# Mutating a nanobody against Holliday junction resolvase

Target, Holliday junction resolvase from Desulfosporosinus: MLITISGRPIPAVRMTGRGKYVKPEAARYLAYKEQIGWLALSQTKEPIINPVSVNVKVFLHGKSSLMGNDGDVDNYLKSALDGCNKIVWLDDRQVNKATVEKIPCRHAKDERMEIEVLEVGE

Starting nanobody: EVQLVESGGGLVQAGGSLRLFCAASGFTVSSYSMAWLRQAPGKRREWVALILANGIIRYADSVKDRFTISRDNAKNTVSLQMNSLKPEDTAIYFCARRRGLPDVLWGQGTQVTVSS

The two are predicted to dock like this:
Amino acid sequence: MLITISGRPIPAVRMTGRGKYVKPEAARYLAYKEQIGWLALSQTKEPIINPVSVNVKVFLHGKSSLMGNDGDVDNYLKSALDGCNKIVWLDDRQVNKATVEKIPCRHAKDERMEIEVLEVGE
Amino acid sequence: EVQLVESGGGLVQAGGSLRLFCAASGFTVSSYSMAWLRQAPGKRREWVALILANGIIRYADSVKDRFTISRDNAKNTVSLQMNSLKPEDTAIYFCARRRGLPDVLWGQGTQVTVSS
Repeated sequence: MLITISGRPIPAVRMTGRGKYVKPEAARYLAYKEQIGWLALSQTKEPIINPVSVNVKVFLHGKSSLMGNDGDVDNYLKSALDGCNKIVWLDDRQVNKATVEKIPCRHAKDERMEIEVLEVGE
Repeated sequence: EVQLVESGGGLVQAGGSLRLFCAASGFTVSSYSMAWLRQAPGKRREWVALILANGIIRYADSVKDRFTISRDNAKNTVSLQMNSLKPEDTAIYFCARRRGLPDVLWGQGTQVTVSS
């Protein structure tokens, strides 16, 4: 299974408590997580119950990606896992291997996240 | 009872426009993440656009700059303005609501057919 999320990838940000007022960076993360969820729902009839291996590629354009200004790889991985959780699989504990990679791209229109999900034992 | 009802589908020539409507009953659309999805014959259901409760909007690349999602809180509706329609836009279009897991509510769908 391959889920492709077009547009500039958004790293996870820490969430403190529950409230109706949300900081702008947290609001962007929540929107991105929802987008991942809808894309996963369009490809997933029911959650995988077996262990999974997850490979994430994050395509970023511009000098900020070269300087690491966008976000840490682990926060991009968290965005992918949070968006897939309870949709592609039932529980994050099913993920027994995960990889994440920042990949520079030449054009802003090529910015995207790719989430590959492989069921263990296939 | 909680429902979503789509309308506004039909037959249109390539390059034309249509506006879809999604009427909600039993809940307030501004409280949920709302989305449009579509399914072409023999294909998987494809996400088209979303609008979050906080008003943030996202589009699939295939429809960006041609389609516009909007919300009318007074009428409790979500709409999808579709411009510059292409034959590959032919599909059943679904309105959907998501808030929390696993709560997804689907409408019945409305057919859009774009002839060349």

Every structure and binding outcome described here is a computational prediction, not a measurement.

## 1. L50K

Introducing L50K into the binder sharply lowers its predicted affinity. In the starting design, L50 of CDR2 rests against E34, Q35 and W38 on a target helix. With lysine there, the nanobody cannot be placed reliably. Lysine could in principle pair with target E34, but the cost of burying a charge beside the tryptophan probably dominates. The starting design remains the incumbent.

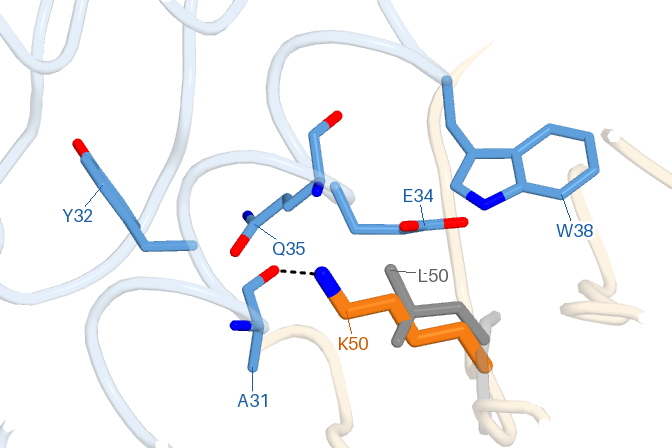
Binder L50K near target E34, Q35 and W38, with the old side chain in gray, the new one in orange and target residues in blue. Throughout, dashed lines are the polar contacts of just the one model drawn; some don't hold up in repeat predictions, and the text doesn't count them.

## 2. R58V

Following R58V, modelled affinity decreases relative to the incumbent. R58 in CDR2 lies against target Y32 and Q35 and hydrogen bonds to the latter. Valine is short, has no polar group and only grazes target A31 and Q35. The damage extends to binder S33, which loses its hydrogen bonds to target E34 and W38, and to binder L50, which parts from Q35. The mutation is dropped.

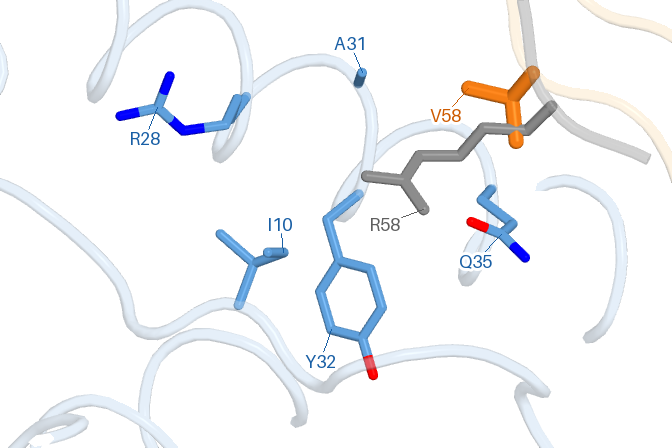
Binder R58V beside target A31, Y32 and Q35.

## 3. R58G+A96M

With R58G+A96M, the binder is predicted to rank far below the incumbent, and no reliable complex emerges. Glycine removes the side chain that holds target Y32 and Q35, while methionine adds bulk where the small CDR3 residue A96 meets target W38. Lost contacts, crowding or both could be responsible, and neither mutation is kept.

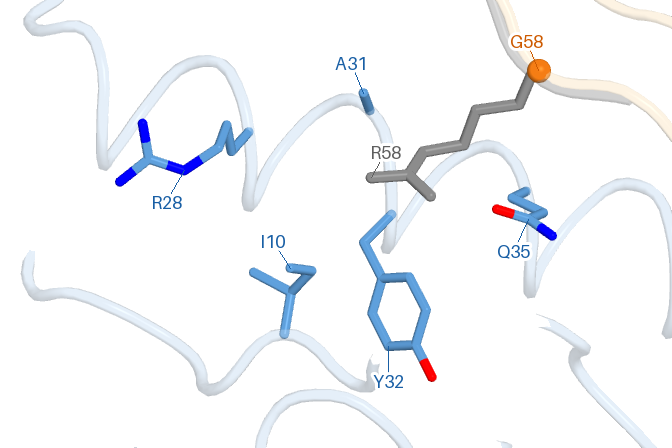
Binder R58G, with the variant laid onto the incumbent's pose, near target A31, Y32 and Q35.

## 4. R99K

Predicted binding after R99K is essentially unchanged. Although position 99 belongs to CDR3, neither arginine nor lysine makes a consistent contact with the target. Both are positively charged, so the interface presumably sees little difference. The incumbent keeps R99.

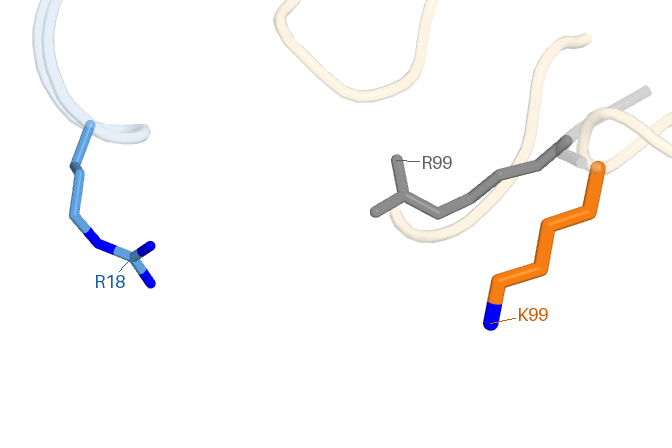
Binder R99K, shown with target R18.

## 5. V104L

The V104L variant loses affinity in the model. Both side chains touch target W38 and L41 from CDR3, so the local contacts do not explain the loss. Elsewhere, however, binder R58 gives up its hydrogen bond and its packing with target Q35. The larger leucine may nudge the nanobody enough to loosen CDR2. V104 stays.

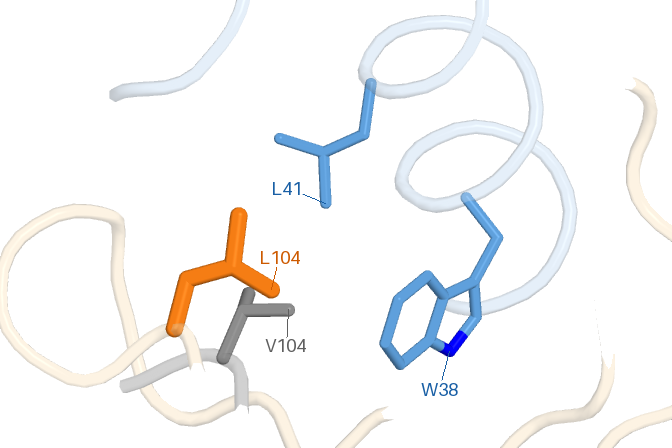
Binder V104L against target W38 and L41.

## 6. S33L+L101G

Introducing S33L+L101G leaves computed affinity about where it is. In CDR1, S33 hydrogen bonds to target E34 and W38, whereas leucine simply leans on E34. In CDR3, the contact of L101 with target K86 gives way to a glycine that only brushes target L41, K86 and I87. Binder L50 also loses contact with target W38, and binder L52 with target E34. Either these interactions contribute little or the mutations offset each other. The incumbent is unchanged.

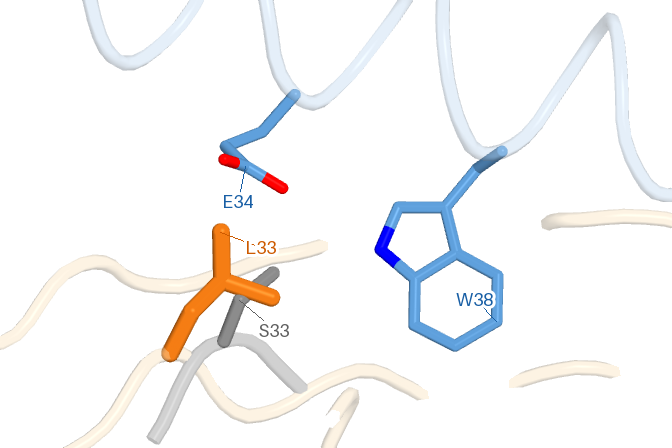
Binder S33L next to target E34 and W38.

## 7. L52F

Following L52F, expected affinity falls below that of the incumbent. L52 in CDR2 fits against target A31 and E34, while the phenylalanine variant has no dependable docking arrangement. Both residues are hydrophobic, which suggests that the larger, rigid ring is the wrong shape for this spot on the helix. The mutation is discarded.

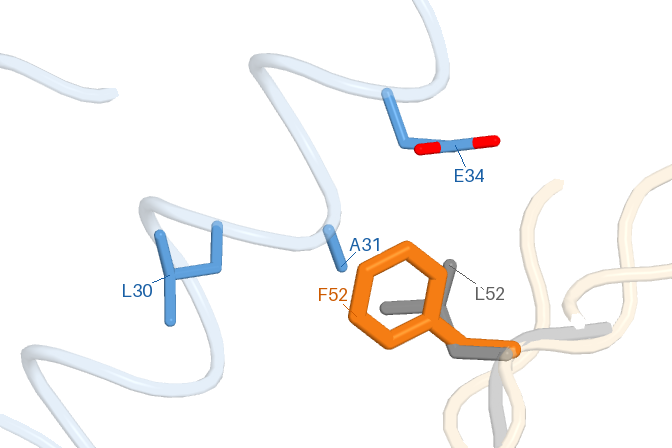
Binder L52F near target L30, A31 and E34.

## 8. L50T

With L50T, the binder is predicted to rank alongside the incumbent. Threonine gives up leucine's contacts with target E34 and Q35, but still touches target W38 and adds a hydrogen bond to it. Binder S33 gains packing with target E34, and binder R98 with target G37 and L41. These exchanges appear to balance, so position 50 accepts a small, neutral polar residue far better than lysine. L50 is retained.

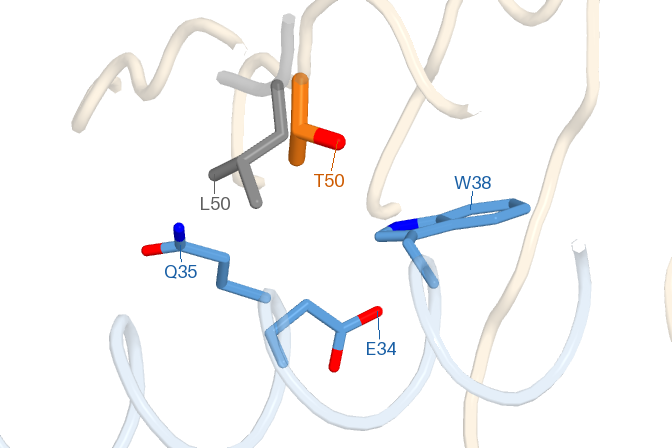
Binder L50T beside target E34, Q35 and W38.

## 9. I57T

After I57T, predicted binding improves. Neither residue at this CDR2 position is in sustained contact with the target. The visible change is at binder S33, which gains packing against target E34 and loses its hydrogen bond to target W38. That trade does not clearly explain the gain, and an indirect effect on the loop is only a possibility. The I57T variant becomes the incumbent.

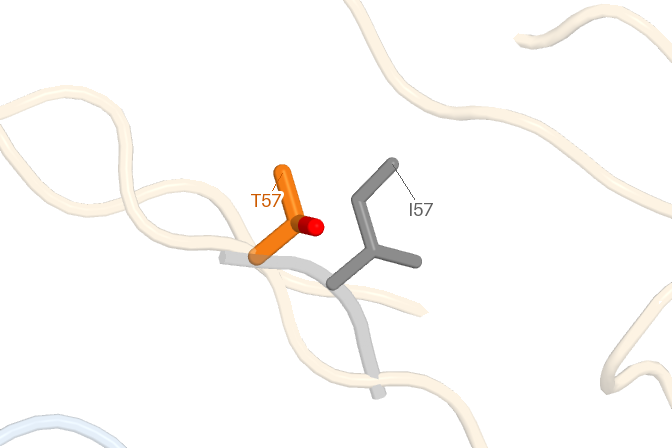
Binder I57T, with no target residue close enough to be drawn.

## 10. R58S

The R58S variant suffers a large loss of predicted affinity. In the incumbent, R58 stretches across target A31, Y32 and Q35 and hydrogen bonds to Q35, which serine scarcely reaches. Framework residue D61 also loses contact with target S6, and a restored hydrogen bond from binder S33 to target W38 does not compensate. As with valine, lack of reach is a likely cause, and polarity alone seems insufficient. R58 stays.

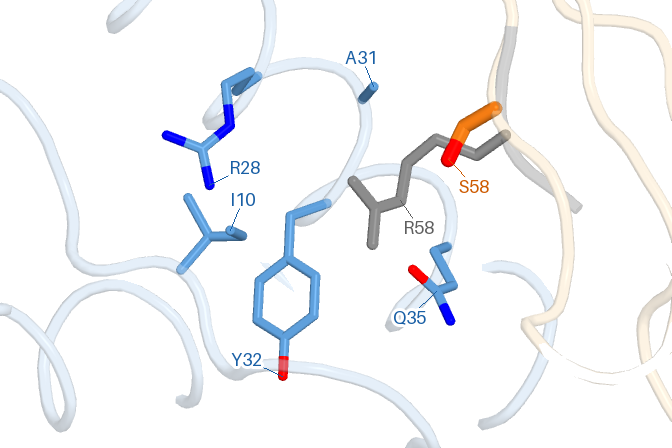
Binder R58S near target A31, Y32 and Q35.

## 11. L50H+N54Y+A96F+R98N

Introducing L50H+N54Y+A96F+R98N greatly lowers modelled affinity and leaves the binding geometry uncertain. Binder L50, A96 and R98 all touch target W38 in the incumbent, and R98 also forms a salt bridge with target E34. N54 in CDR2 has no regular partner. Rings at positions 50 and 96 may crowd the tryptophan, and asparagine cannot supply the salt bridge, but no single mutation can be blamed. The whole set is dropped.

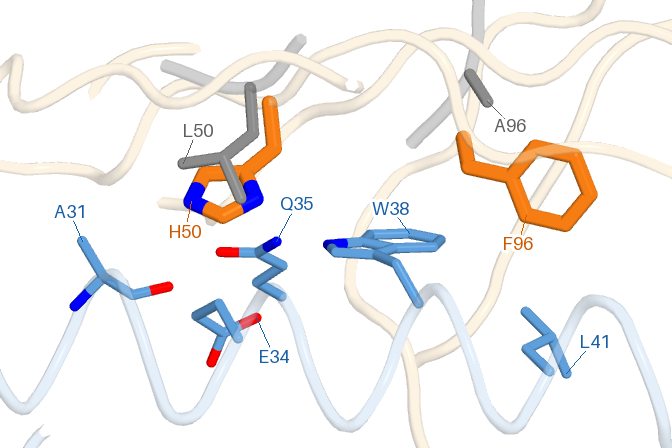
Binder L50H and A96F around target E34, Q35, W38 and L41.

## 12. N54T+P102R

Following N54T+P102R, computed affinity increases over the incumbent's. Binder position 54 has no lasting target contact before or after. P102 in CDR3 has none either, but arginine reaches target L41 and the loop residues E46, P47, K86 and I87. It hydrogen bonds to the backbone of target T44, K45 and I87, and to the T44 side chain. Loops often expose backbone carbonyls, which suit the donors at arginine's tip.

Elsewhere, framework R44 gains a hydrogen bond to target Q43, binder R98 meets target G37, and binder V104 leaves target L41. The contacts point to P102R as the likelier contributor, although it is not tested alone. Both mutations enter the incumbent.

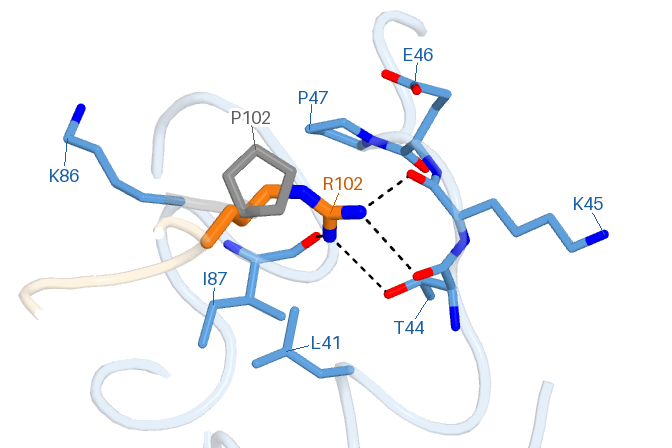
Binder P102R among target L41, T44, K45, E46, P47, K86 and I87.

## 13. S33R+L50K+R58F+R98H

With S33R+L50K+R58F+R98H, the binder is expected to rank far below the incumbent, and its placement is unresolved. All the replaced residues engage the target helix: S33 hydrogen bonds to target E34, R58 to target Q35, L50 lies on the helix face, and R98 combines its salt bridge with hydrogen bonds to the backbone of target E34 and G37. L50K is very damaging alone in variant 1 and could suffice here, so the other mutations cannot be judged separately. None is kept.

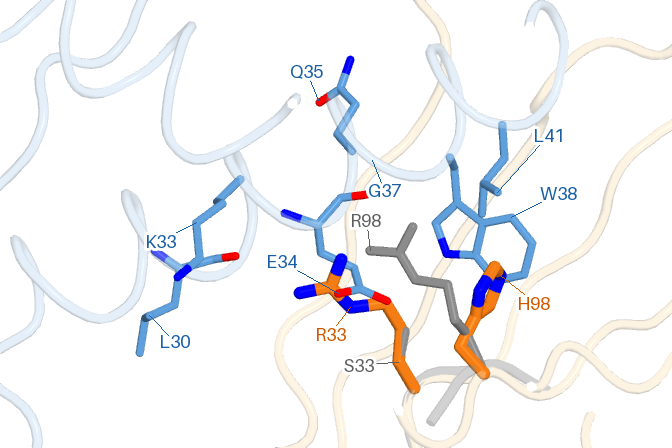
Binder R98H and S33R, with the variant laid onto the incumbent's pose, near target E34, G37, W38 and L41.

## 14. L101P

Modelled binding after L101P is improved. Leucine and proline both touch target K86 and I87, so the contacts offer no explanation. Proline restricts the backbone and may hold CDR3 in a shape that presents the neighbouring R102 to the target loops. L101P is carried forward.

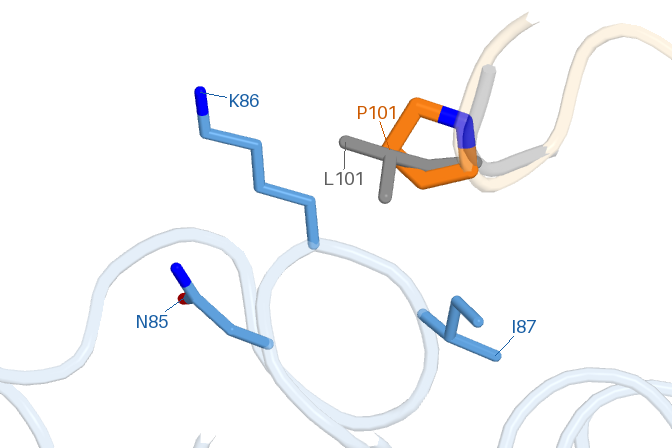
Binder L101P beside target N85, K86 and I87.

## 15. M34I+R58H

The M34I+R58H variant loses a great deal of affinity in the prediction. Binder position 34, in CDR1, makes no consistent target contact with either side chain. H58 keeps a hydrogen bond to target Q35 but lacks arginine's packing along target A31, Y32 and Q35. Target E34 also loses its hydrogen bond with binder S33, its backbone hydrogen bond with binder R98 and its contact with binder L52. Earlier losses at position 58 make R58H the main suspect and suggest that the hydrogen bond alone is not enough. The incumbent stands.

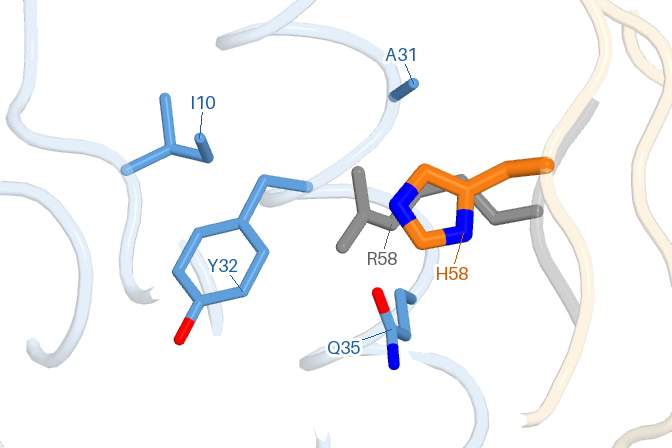
Binder R58H next to target A31, Y32 and Q35.

## 16. S33D+M34I+L52V+T54S

Introducing S33D+M34I+L52V+T54S raises predicted affinity. Binder D33 still touches target E34, but loses serine's hydrogen bond and brings like charges together, which is normally unfavorable. Binder V52 keeps target A31 while letting go of L30 and E34, binder S54 skims target A27, and binder I34 stays out of steady contact. Binder I56 gains target R28, whereas binder R98 loses its hydrogen bond to the E34 backbone and its packing with target G37 and L41.

These contacts do not readily explain the gain. Smaller CDR2 side chains may let the loop settle better, but no mutation is isolated. M34I is tolerated in this setting, which adds to the case against R58H. All four mutations are kept.

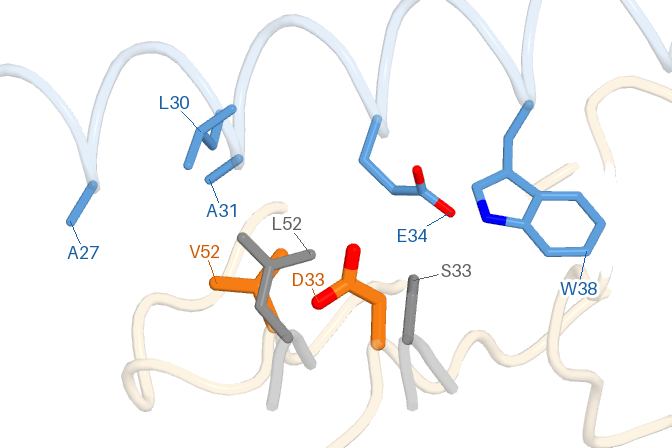
Binder L52V and S33D near target L30, A31, E34 and W38.

## The final design and what the target favors

The best design is variant 16, which carries S33D+M34I+L52V+N54S+I57T+L101P+P102R relative to the start. It is predicted to bind far better than the starting nanobody, with a confidently modelled interface.

Final nanobody: EVQLVESGGGLVQAGGSLRLFCAASGFTVSSYDIAWLRQAPGKRREWVALIVASGITRYADSVKDRFTISRDNAKNTVSLQMNSLKPEDTAIYFCARRRGPRDVLWGQGTQVTVSS

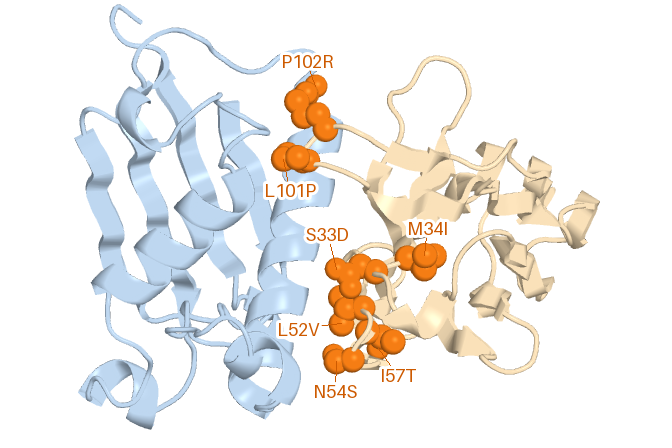
The final complex, with the target in pale blue, the binder in pale orange and side chains that differ from the start as orange spheres.

The predictions favor a binder that surrounds target W38 with a snug, largely nonpolar surface: small A35 and A96, framework L37 and W47, and V104. Binder R98 borders this surface and forms a salt bridge with target E34, though it is never mutated alone. Position 50 accepts leucine or threonine. Along the same helix, the modest aliphatic side chains of binder V52 and I56 cover target A27, R28 and A31.

The clearest preference is for arginine at binder position 58, which combines packing along target A31, Y32 and Q35 with a hydrogen bond to Q35. Every variant that replaces it is predicted to bind less well. Toward the target loops, the models favor proline at 101 and, on evidence from a paired mutation, a long hydrogen bond donor, arginine, at 102. Threonine at 57 helps without steady contact, while position 33 appears permissive, taking serine or, alongside other mutations, leucine or aspartate.

The predictions argue against shortening R58, placing lysine at 50, or adding bulk at 52 or 104. Large residues at 96 are also suspect, though they appear only in combination with other mutations.